# Mutational analysis of a nanobody against tRNA-splicing ligase RtcB

Target sequence, from RtcB: MQNENIPKDIKKINEVTWEIPTSYKEGMNVPARIIATEKLLNQMDKGVFDQVTNVACLPGIVRHAYCMPDGH

Starting nanobody (VHH) sequence: QVQLQESGGGLVQAGGSLRLSCAASGSSVSDGMYGWYRQAPGKEREFVAAIIIGGFTVYADSVKGRFTISRDNAKNTVYLQMNSLKPEDTAVYYCAVWDDSLKRFAYWGQGTQVTVSS

Computed backbone of the complex, before any changes:
């Protein structure tokens, strides 16, 4: 991967789905899934990875935190 | 002082749609992380959706593909478009904004009731 901000242990689920394991950040209750092409993933700012994994730490979240592009 | 006011709740038949609004003051919807939570009677608050930096949105599994969070920067308002509603979506819906220094959703609206009949 060409983006240093991408978590090193990210797992490719399919061509448009990537999973950050709960081991990435202390307090993550669920894995984070990112719906993006590899091209988009390589363009994402560090803040996006920080914020989706912060959501994955929230109380009352179950199964996954699904991050996807805004439709605009 | 951050203030949030939810609106748009109501009674709707299963399979129907509703759009919730969260009007913000004292905080910019273009700069902050905004989210929706819900709480059904006798249950703990549940994360629903958030809009985050970089034009990205985050959803809980239970609403992914049915609900869409969005914002209108000119109106300083965040929306939750709820489609294919189910009785299980019945809850009070709360808008909230993240406080980066506290590392949590720290400012909350008073909530708007959504009731989905079967």
């Amino acid at each position: 991967m060409q983006n240093e901000n991408i978590p090193k242990d990210i797992k490719k689920i399919n061509e448009v789905t990537w999973e950050i394991p709960t081991s990435y950040k202390e307090g993550m209750n669920v894995p984070a899934r990112i719906i993006a092409t590899e091209k988009l993933l390589n363009q994402m700012d560090k803040g996006v990875f920080d914020q989706v994994t912060n959501v994955a730490c929230l109380p009352g979240i179950v199964r996954h935190a699904y991050c996807m592009p805004d439709g605009h | 002082q951050v203030q949030l006011q939810e609106s748009g709740g109501g009674l709707v038949q299963a399979g129907g749609s509703l759009r919730l609004s969260c009007a913000a003051s004292g905080s910019s919807v273009s700069d902050g992380m905004y989210g929706w939570y819900r709480q059904a009677p006798g249950k703990e608050r549940e994360f629903v959706a958030a809009i985050i930096i970089g034009g990205f949105t985050v959803y809980a599994d239970s609403v992914k593909g049915r609900f869409t969070i969005s914002r209108d920067n000119a109106k300083n308002t965040v929306y939750l478009q709820m489609n294919s509603l189910k009785p299980e979506d019945t809850a009070v819906y709360y808008c909230a904004v993240w406080d980066d220094s506290l590392k949590r959703f720290a400012y909350w609206g008073q909530g708007t009731q959504v009731t989905v009949s079967s």

The site on RtcB comprised a helical surface bearing Leu40, Val48, Gln51, Val52, Asn54 and Val55, a loop from Leu58 to His64, and a strand from Ala65 to Pro69. The nanobody's CDR2 ran alongside that strand and reached the helical surface, with further contacts from CDR1, CDR3 and the framework. Residues are numbered sequentially along each chain, without an antibody numbering scheme.

All structures and binding effects described here were computed, and none was measured. Each variant was built on and compared with the template, meaning the best design up to that point.

## 1. F56L

F56L, in CDR2, underperformed the template in silico. The phenylalanine ring had lain among target residues Leu40, Met44, Val48, Cys67, Met68 and Pro69. Leucine reached only Val48, Cys67 and Pro69, and the backbone hydrogen bond from binder Gly55 to target Asp70 disappeared. The smaller side chain probably underfilled this hydrophobic pocket, and a new contact between binder Thr57 and target Gly71 did not compensate.

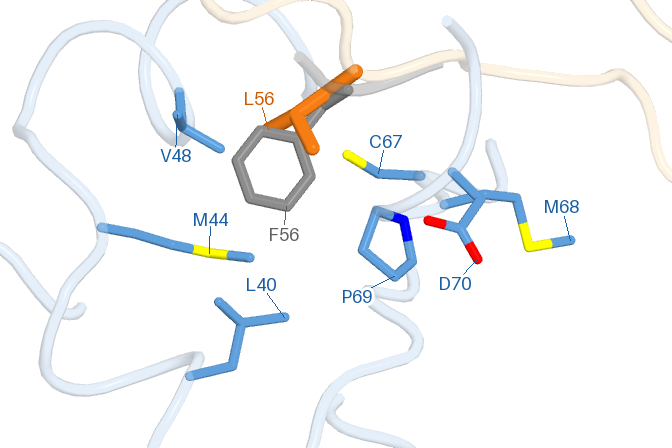
F56L, with the old side chain in gray, the new one in orange, and target residues including Leu40, Met44, Val48 and Met68 in blue. These views use one predicted model apiece and draw its polar contacts as dashes; the discussion ignores those that don't recur across predictions.

## 2. I52L

The CDR2 variant I52L scored about level with the template and was not adopted. Leucine kept the contact with target Gln51 and added target Val52, which binder Val58 stopped touching. Hydrogen bonds from binder Tyr59 and Asp61 to the target backbone at Tyr66 and His64 were also lost, so gains and losses may have cancelled.

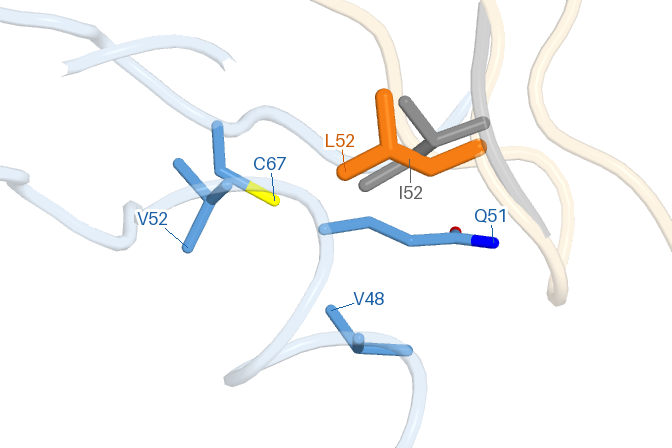
I52L beside target Val48, Gln51, Val52 and Cys67.

## 3. V58D

The calculation strongly disfavored V58D in CDR2. Valine had sat between target Val52 and Val55 on the helix and Ala65, Tyr66 and Cys67 on the strand. Aspartate hydrogen-bonded to the Tyr66 backbone but lost Val52 and Cys67, and contacts shifted elsewhere in the interface. The cost of burying a carboxylate among nonpolar side chains probably outweighed the new bond.

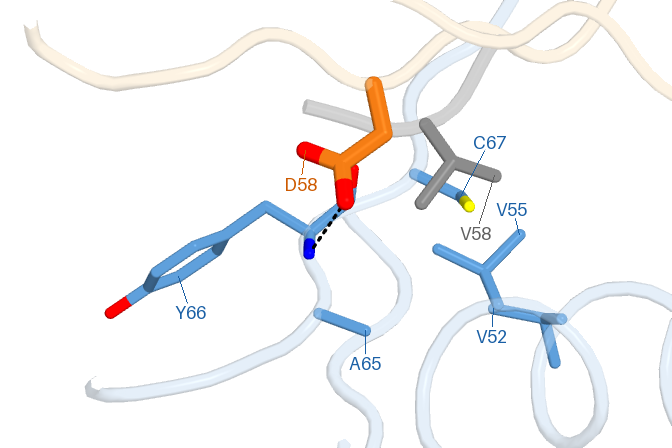
V58D among target Val52, Val55, Ala65, Tyr66 and Cys67.

## 4. I52K

I52K was expected to make a much weaker binder. Isoleucine had rested against target Gln51, whereas the lysine variant could not be placed reliably. A charge may be poorly tolerated so near the target's hydrophobic surface, but there were no dependable contacts to test that idea.

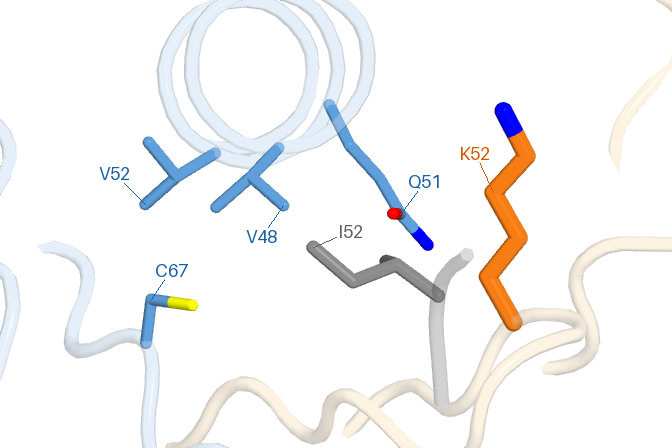
I52K with target Val48, Gln51, Val52 and Cys67.

## 5. G55Y

G55Y, in CDR2, left predicted affinity essentially unchanged, and the template kept glycine. The backbone hydrogen bond with target Asp70 persisted, while the tyrosine ring found no partner. An interaction made through the main chain can survive a large change of side chain.

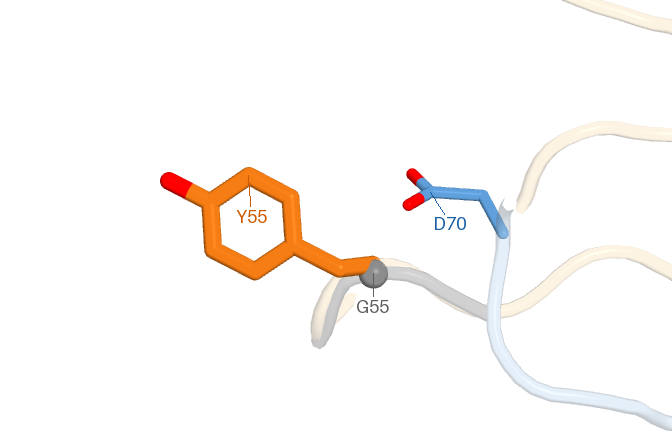
G55Y next to target Asp70.

## 6. G55N

G55N also scored on a par with the template and was set aside. Asparagine preserved the main-chain bond to target Asp70, and its amide added no contact with RtcB.

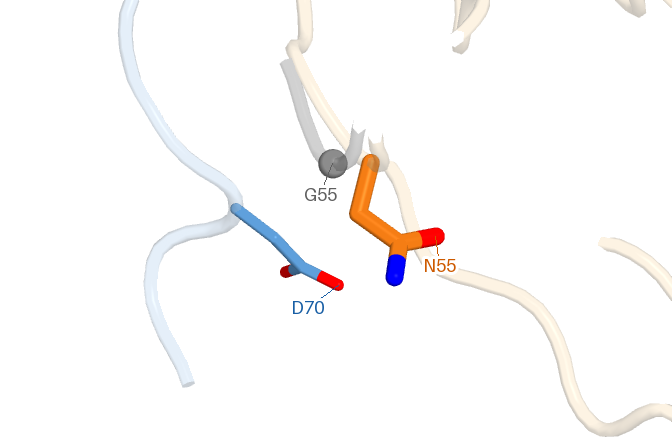
G55N next to target Asp70.

## 7. I52P

I52P scored far below the template. The model gave no trustworthy binding arrangement to compare with isoleucine's contact on target Gln51. Proline lacks an amide hydrogen and restricts the backbone, so it may have distorted CDR2, although this remained an inference.

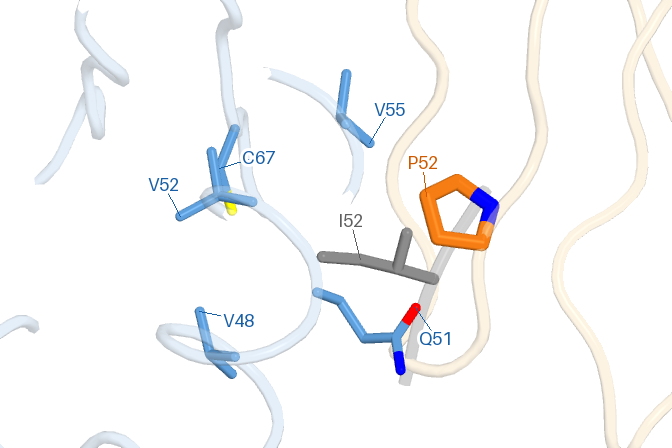
I52P with target Val48, Gln51, Val52, Val55 and Cys67.

## 8. I53T

I53T, in CDR2, outperformed the template in silico and was carried forward. Like isoleucine, threonine touched target Gly47, Val48 and Gln51 and hydrogen-bonded to Gln51 through its backbone, so the contacts did not explain the gain. Threonine retains β-branching while adding a hydroxyl, which may suit a position beside a polar glutamine.

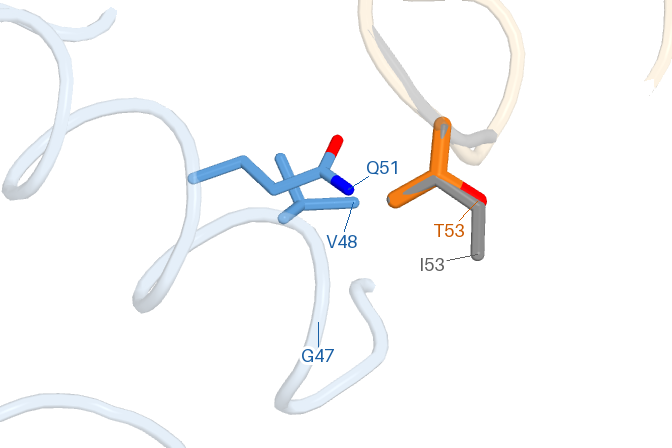
I53T against target Gly47, Val48 and Gln51.

## 9. G55L

On the template now carrying Thr53, G55L was expected to reduce affinity sharply. The backbone bond to target Asp70 remained, and no contact change accounted for the drop. Bulk alone was an unconvincing explanation, since the larger tyrosine had been tolerated, albeit on the earlier template.

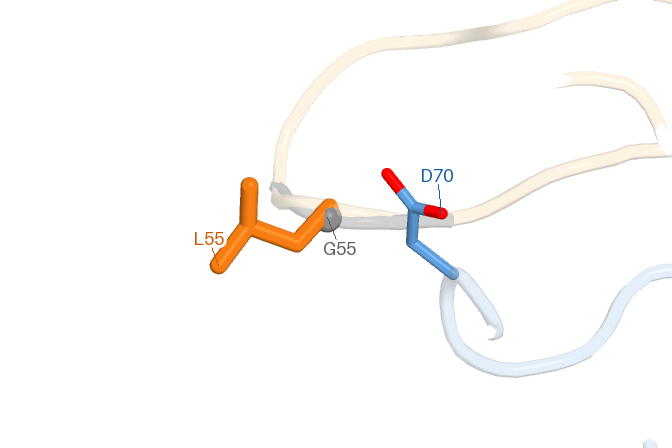
G55L next to target Asp70.

## 10. V58L

V58L underperformed by a wide margin in silico. Leucine held on to target Val52, Val55 and Cys67 but lost Ala65 and Tyr66, and binder Phe47 parted from target Leu58. Together with V58D, this suggested that the position needed valine's compact, branched shape as well as its hydrophobicity.

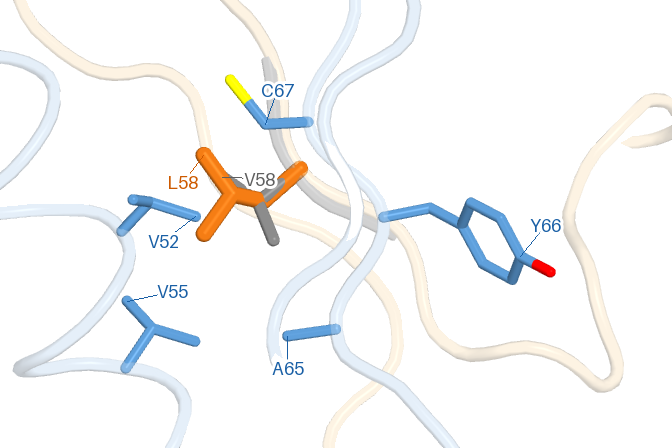
V58L among target Val52, Val55, Ala65, Tyr66 and Cys67.

## 11. T57F

The calculation was indifferent to T57F in CDR2, so threonine stayed. Phenylalanine kept the backbone pairing with target Met68 and the contact with Asp70. It gave up the hydroxyl's hydrogen bond to the Met68 backbone and instead touched target Pro69, apparently an even trade.

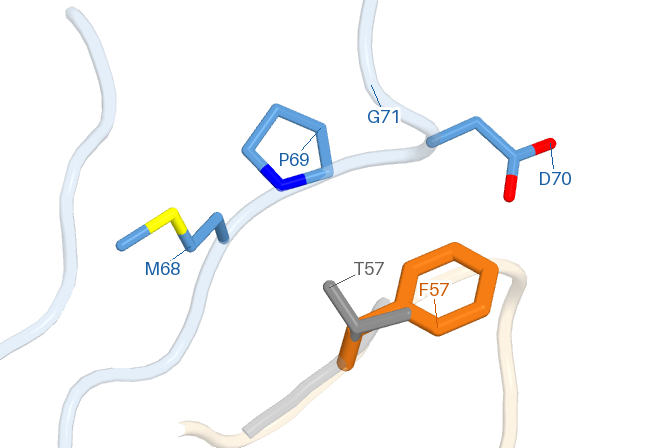
T57F alongside target Met68, Pro69, Asp70 and Gly71.

## 12. T53S

T53S was heavily disfavored by the calculation. Serine retained the backbone hydrogen bond to target Gln51 but lost threonine's close fit against Gly47, Val48 and Gln51. A main-chain bond between binder Phe47 and target Gly60 also disappeared. Serine lacks only threonine's methyl group, which may therefore have helped to fill space or to steady the loop.

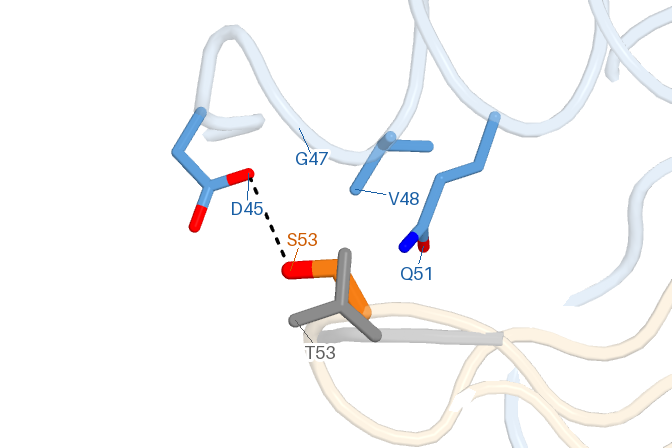
T53S near target Asp45, Gly47, Val48 and Gln51.

## 13. T53Y

T53Y scored below the template. Tyrosine reached target Asp45 and hydrogen-bonded to it, while still touching Gly47 and Val48. It kept the backbone bond to target Gln51 but no longer lay against that residue. The added polar contact was apparently worth less than the fit of a small, branched side chain.

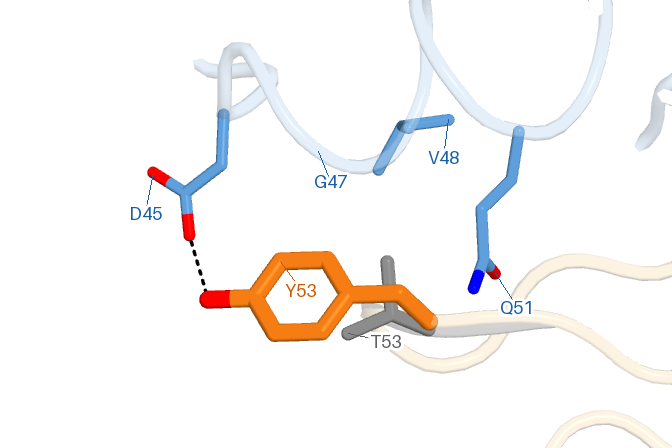
T53Y near target Asp45, Gly47, Val48 and Gln51.

## 14. T53L

The T53L variant was expected to be a weaker binder. Leucine reproduced threonine's contacts with target Gly47, Val48 and Gln51, leaving no obvious cause. Across the residues tried here, the preference seemed to be for threonine's combination of small size, β-branching and polarity.

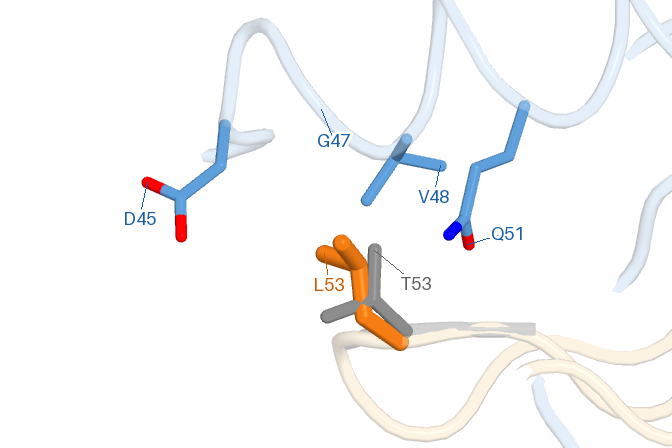
T53L near target Asp45, Gly47, Val48 and Gln51.

## 15. A50G

A50G, at the start of CDR2, was disfavored by the calculation. Alanine had only grazed target Val55, and glycine made no lasting contact. Nearby, binder Phe47 lost its backbone bond to target Gly60 and its contact with Ile61. The alanine methyl may have mattered indirectly, by supporting this part of the framework or limiting backbone flexibility.

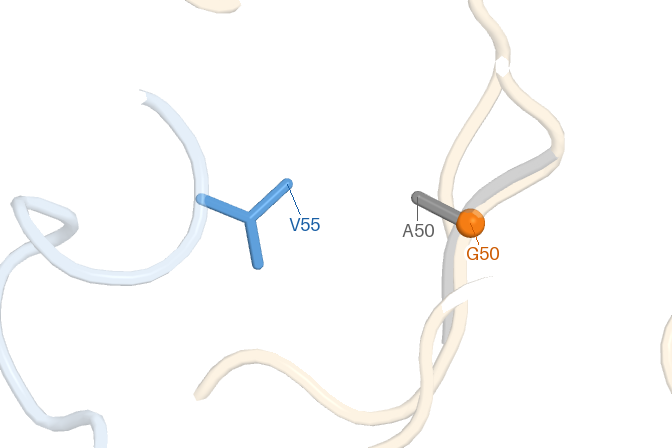
A50G opposite target Val55.

## 16. I52L

Repeated on the Thr53 template, I52L was expected to enhance affinity and was kept. Leucine contacted target Gln51, as isoleucine had. The difference appeared at neighboring binder Thr53, which gave up its close fit against target Gly47, Val48 and Gln51 and gained a side-chain hydrogen bond to Gln51. Isoleucine at binder position 53 could not have formed that bond, which may explain why the same mutation was neutral in variant 2.

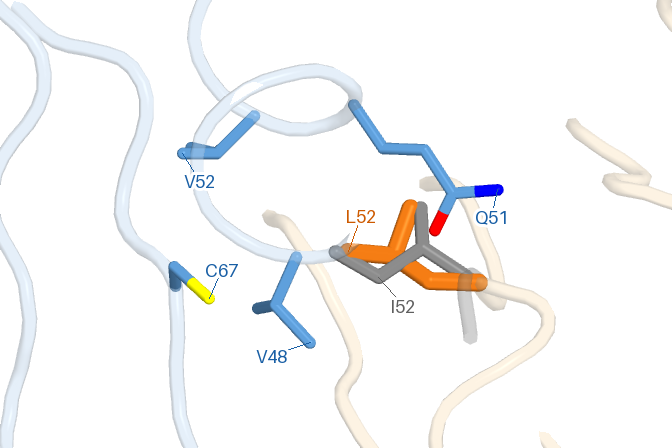
I52L beside target Val48, Gln51, Val52 and Cys67.

## 17. W98Y

W98Y, in CDR3, scored above the I52L/I53T template and was carried forward. Tryptophan had leaned on target Asn54, whereas tyrosine met target Leu58, already a partner of binder Phe47 and Phe105. Binder Met33 lost its contact with target Gln51. Moving an aromatic contact from a polar amide to a leucine plausibly consolidated a hydrophobic cluster.

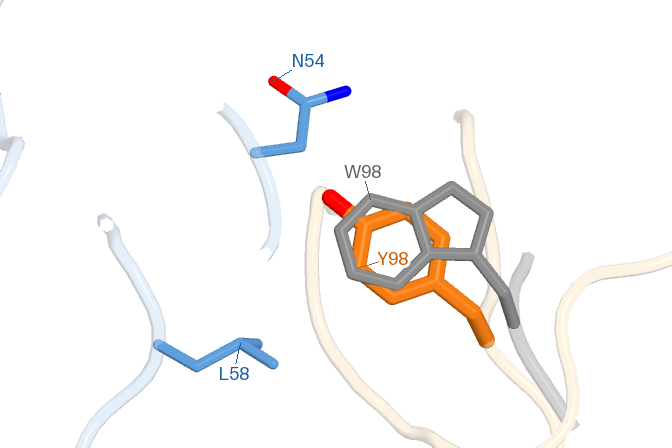
W98Y with target Asn54 and Leu58.

## 18. G55N

On the I52L/I53T/W98Y template, G55N made no appreciable difference in silico and was not retained. As in variant 6, asparagine preserved the backbone hydrogen bond with target Asp70 and contributed no new contact.

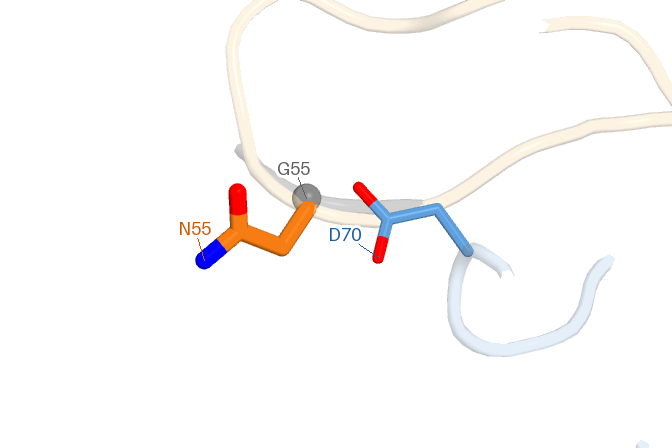
G55N next to target Asp70.

## The resulting design

The best design was I52L/I53T/W98Y. It was expected to be a much stronger binder than the starting nanobody, and its interface was predicted with confidence.

Final sequence: QVQLQESGGGLVQAGGSLRLSCAASGSSVSDGMYGWYRQAPGKEREFVAAILTGGFTVYADSVKGRFTISRDNAKNTVYLQMNSLKPEDTAVYYCAVYDDSLKRFAYWGQGTQVTVSS

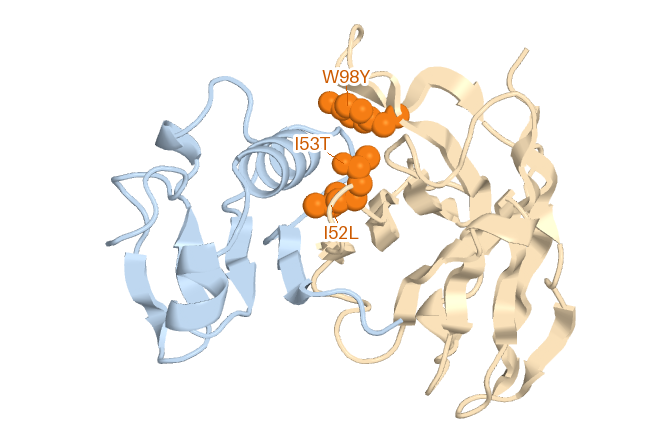
The final complex, with the target in pale blue, the binder in pale orange, and the side chains changed by I52L/I53T/W98Y as orange spheres.

## What the predictions favored against RtcB

The predictions favored a CDR2 that paired with the target strand and its end, through backbone hydrogen bonds from binder Gly55, Thr57 and Tyr59 to target Asp70, Met68 and Tyr66, respectively. Between those binder residues, Phe56 and Val58 filled the hydrophobic space between the target's strand and helical surface. A large aromatic ring was preferred at position 56 and a compact, β-branched hydrophobe at 58.

Around target Gln51, the best combination was binder Leu52 with Thr53, and leucine helped only once threonine was present. Target Leu58 was best met by an aromatic cluster of binder Phe47, Tyr98 and Phe105, with Ala50 apparently supporting Phe47. The final model also showed binder Asp61 in a salt bridge with target Arg63, binder Lys64 against target Tyr66 and Met68, and binder Tyr37 hydrogen-bonded to the backbone of target Pro59, although no mutation tested those contacts.

The binder changes to avoid most, according to the calculation, were aspartate or leucine at 58, lysine or proline at 52, serine at 53 and leucine at 55. Leucine at 56, tyrosine or leucine at 53 and glycine at 50 carried clear but smaller penalties. Tyrosine or asparagine at 55 and phenylalanine at 57 were tolerated but brought no predicted gain.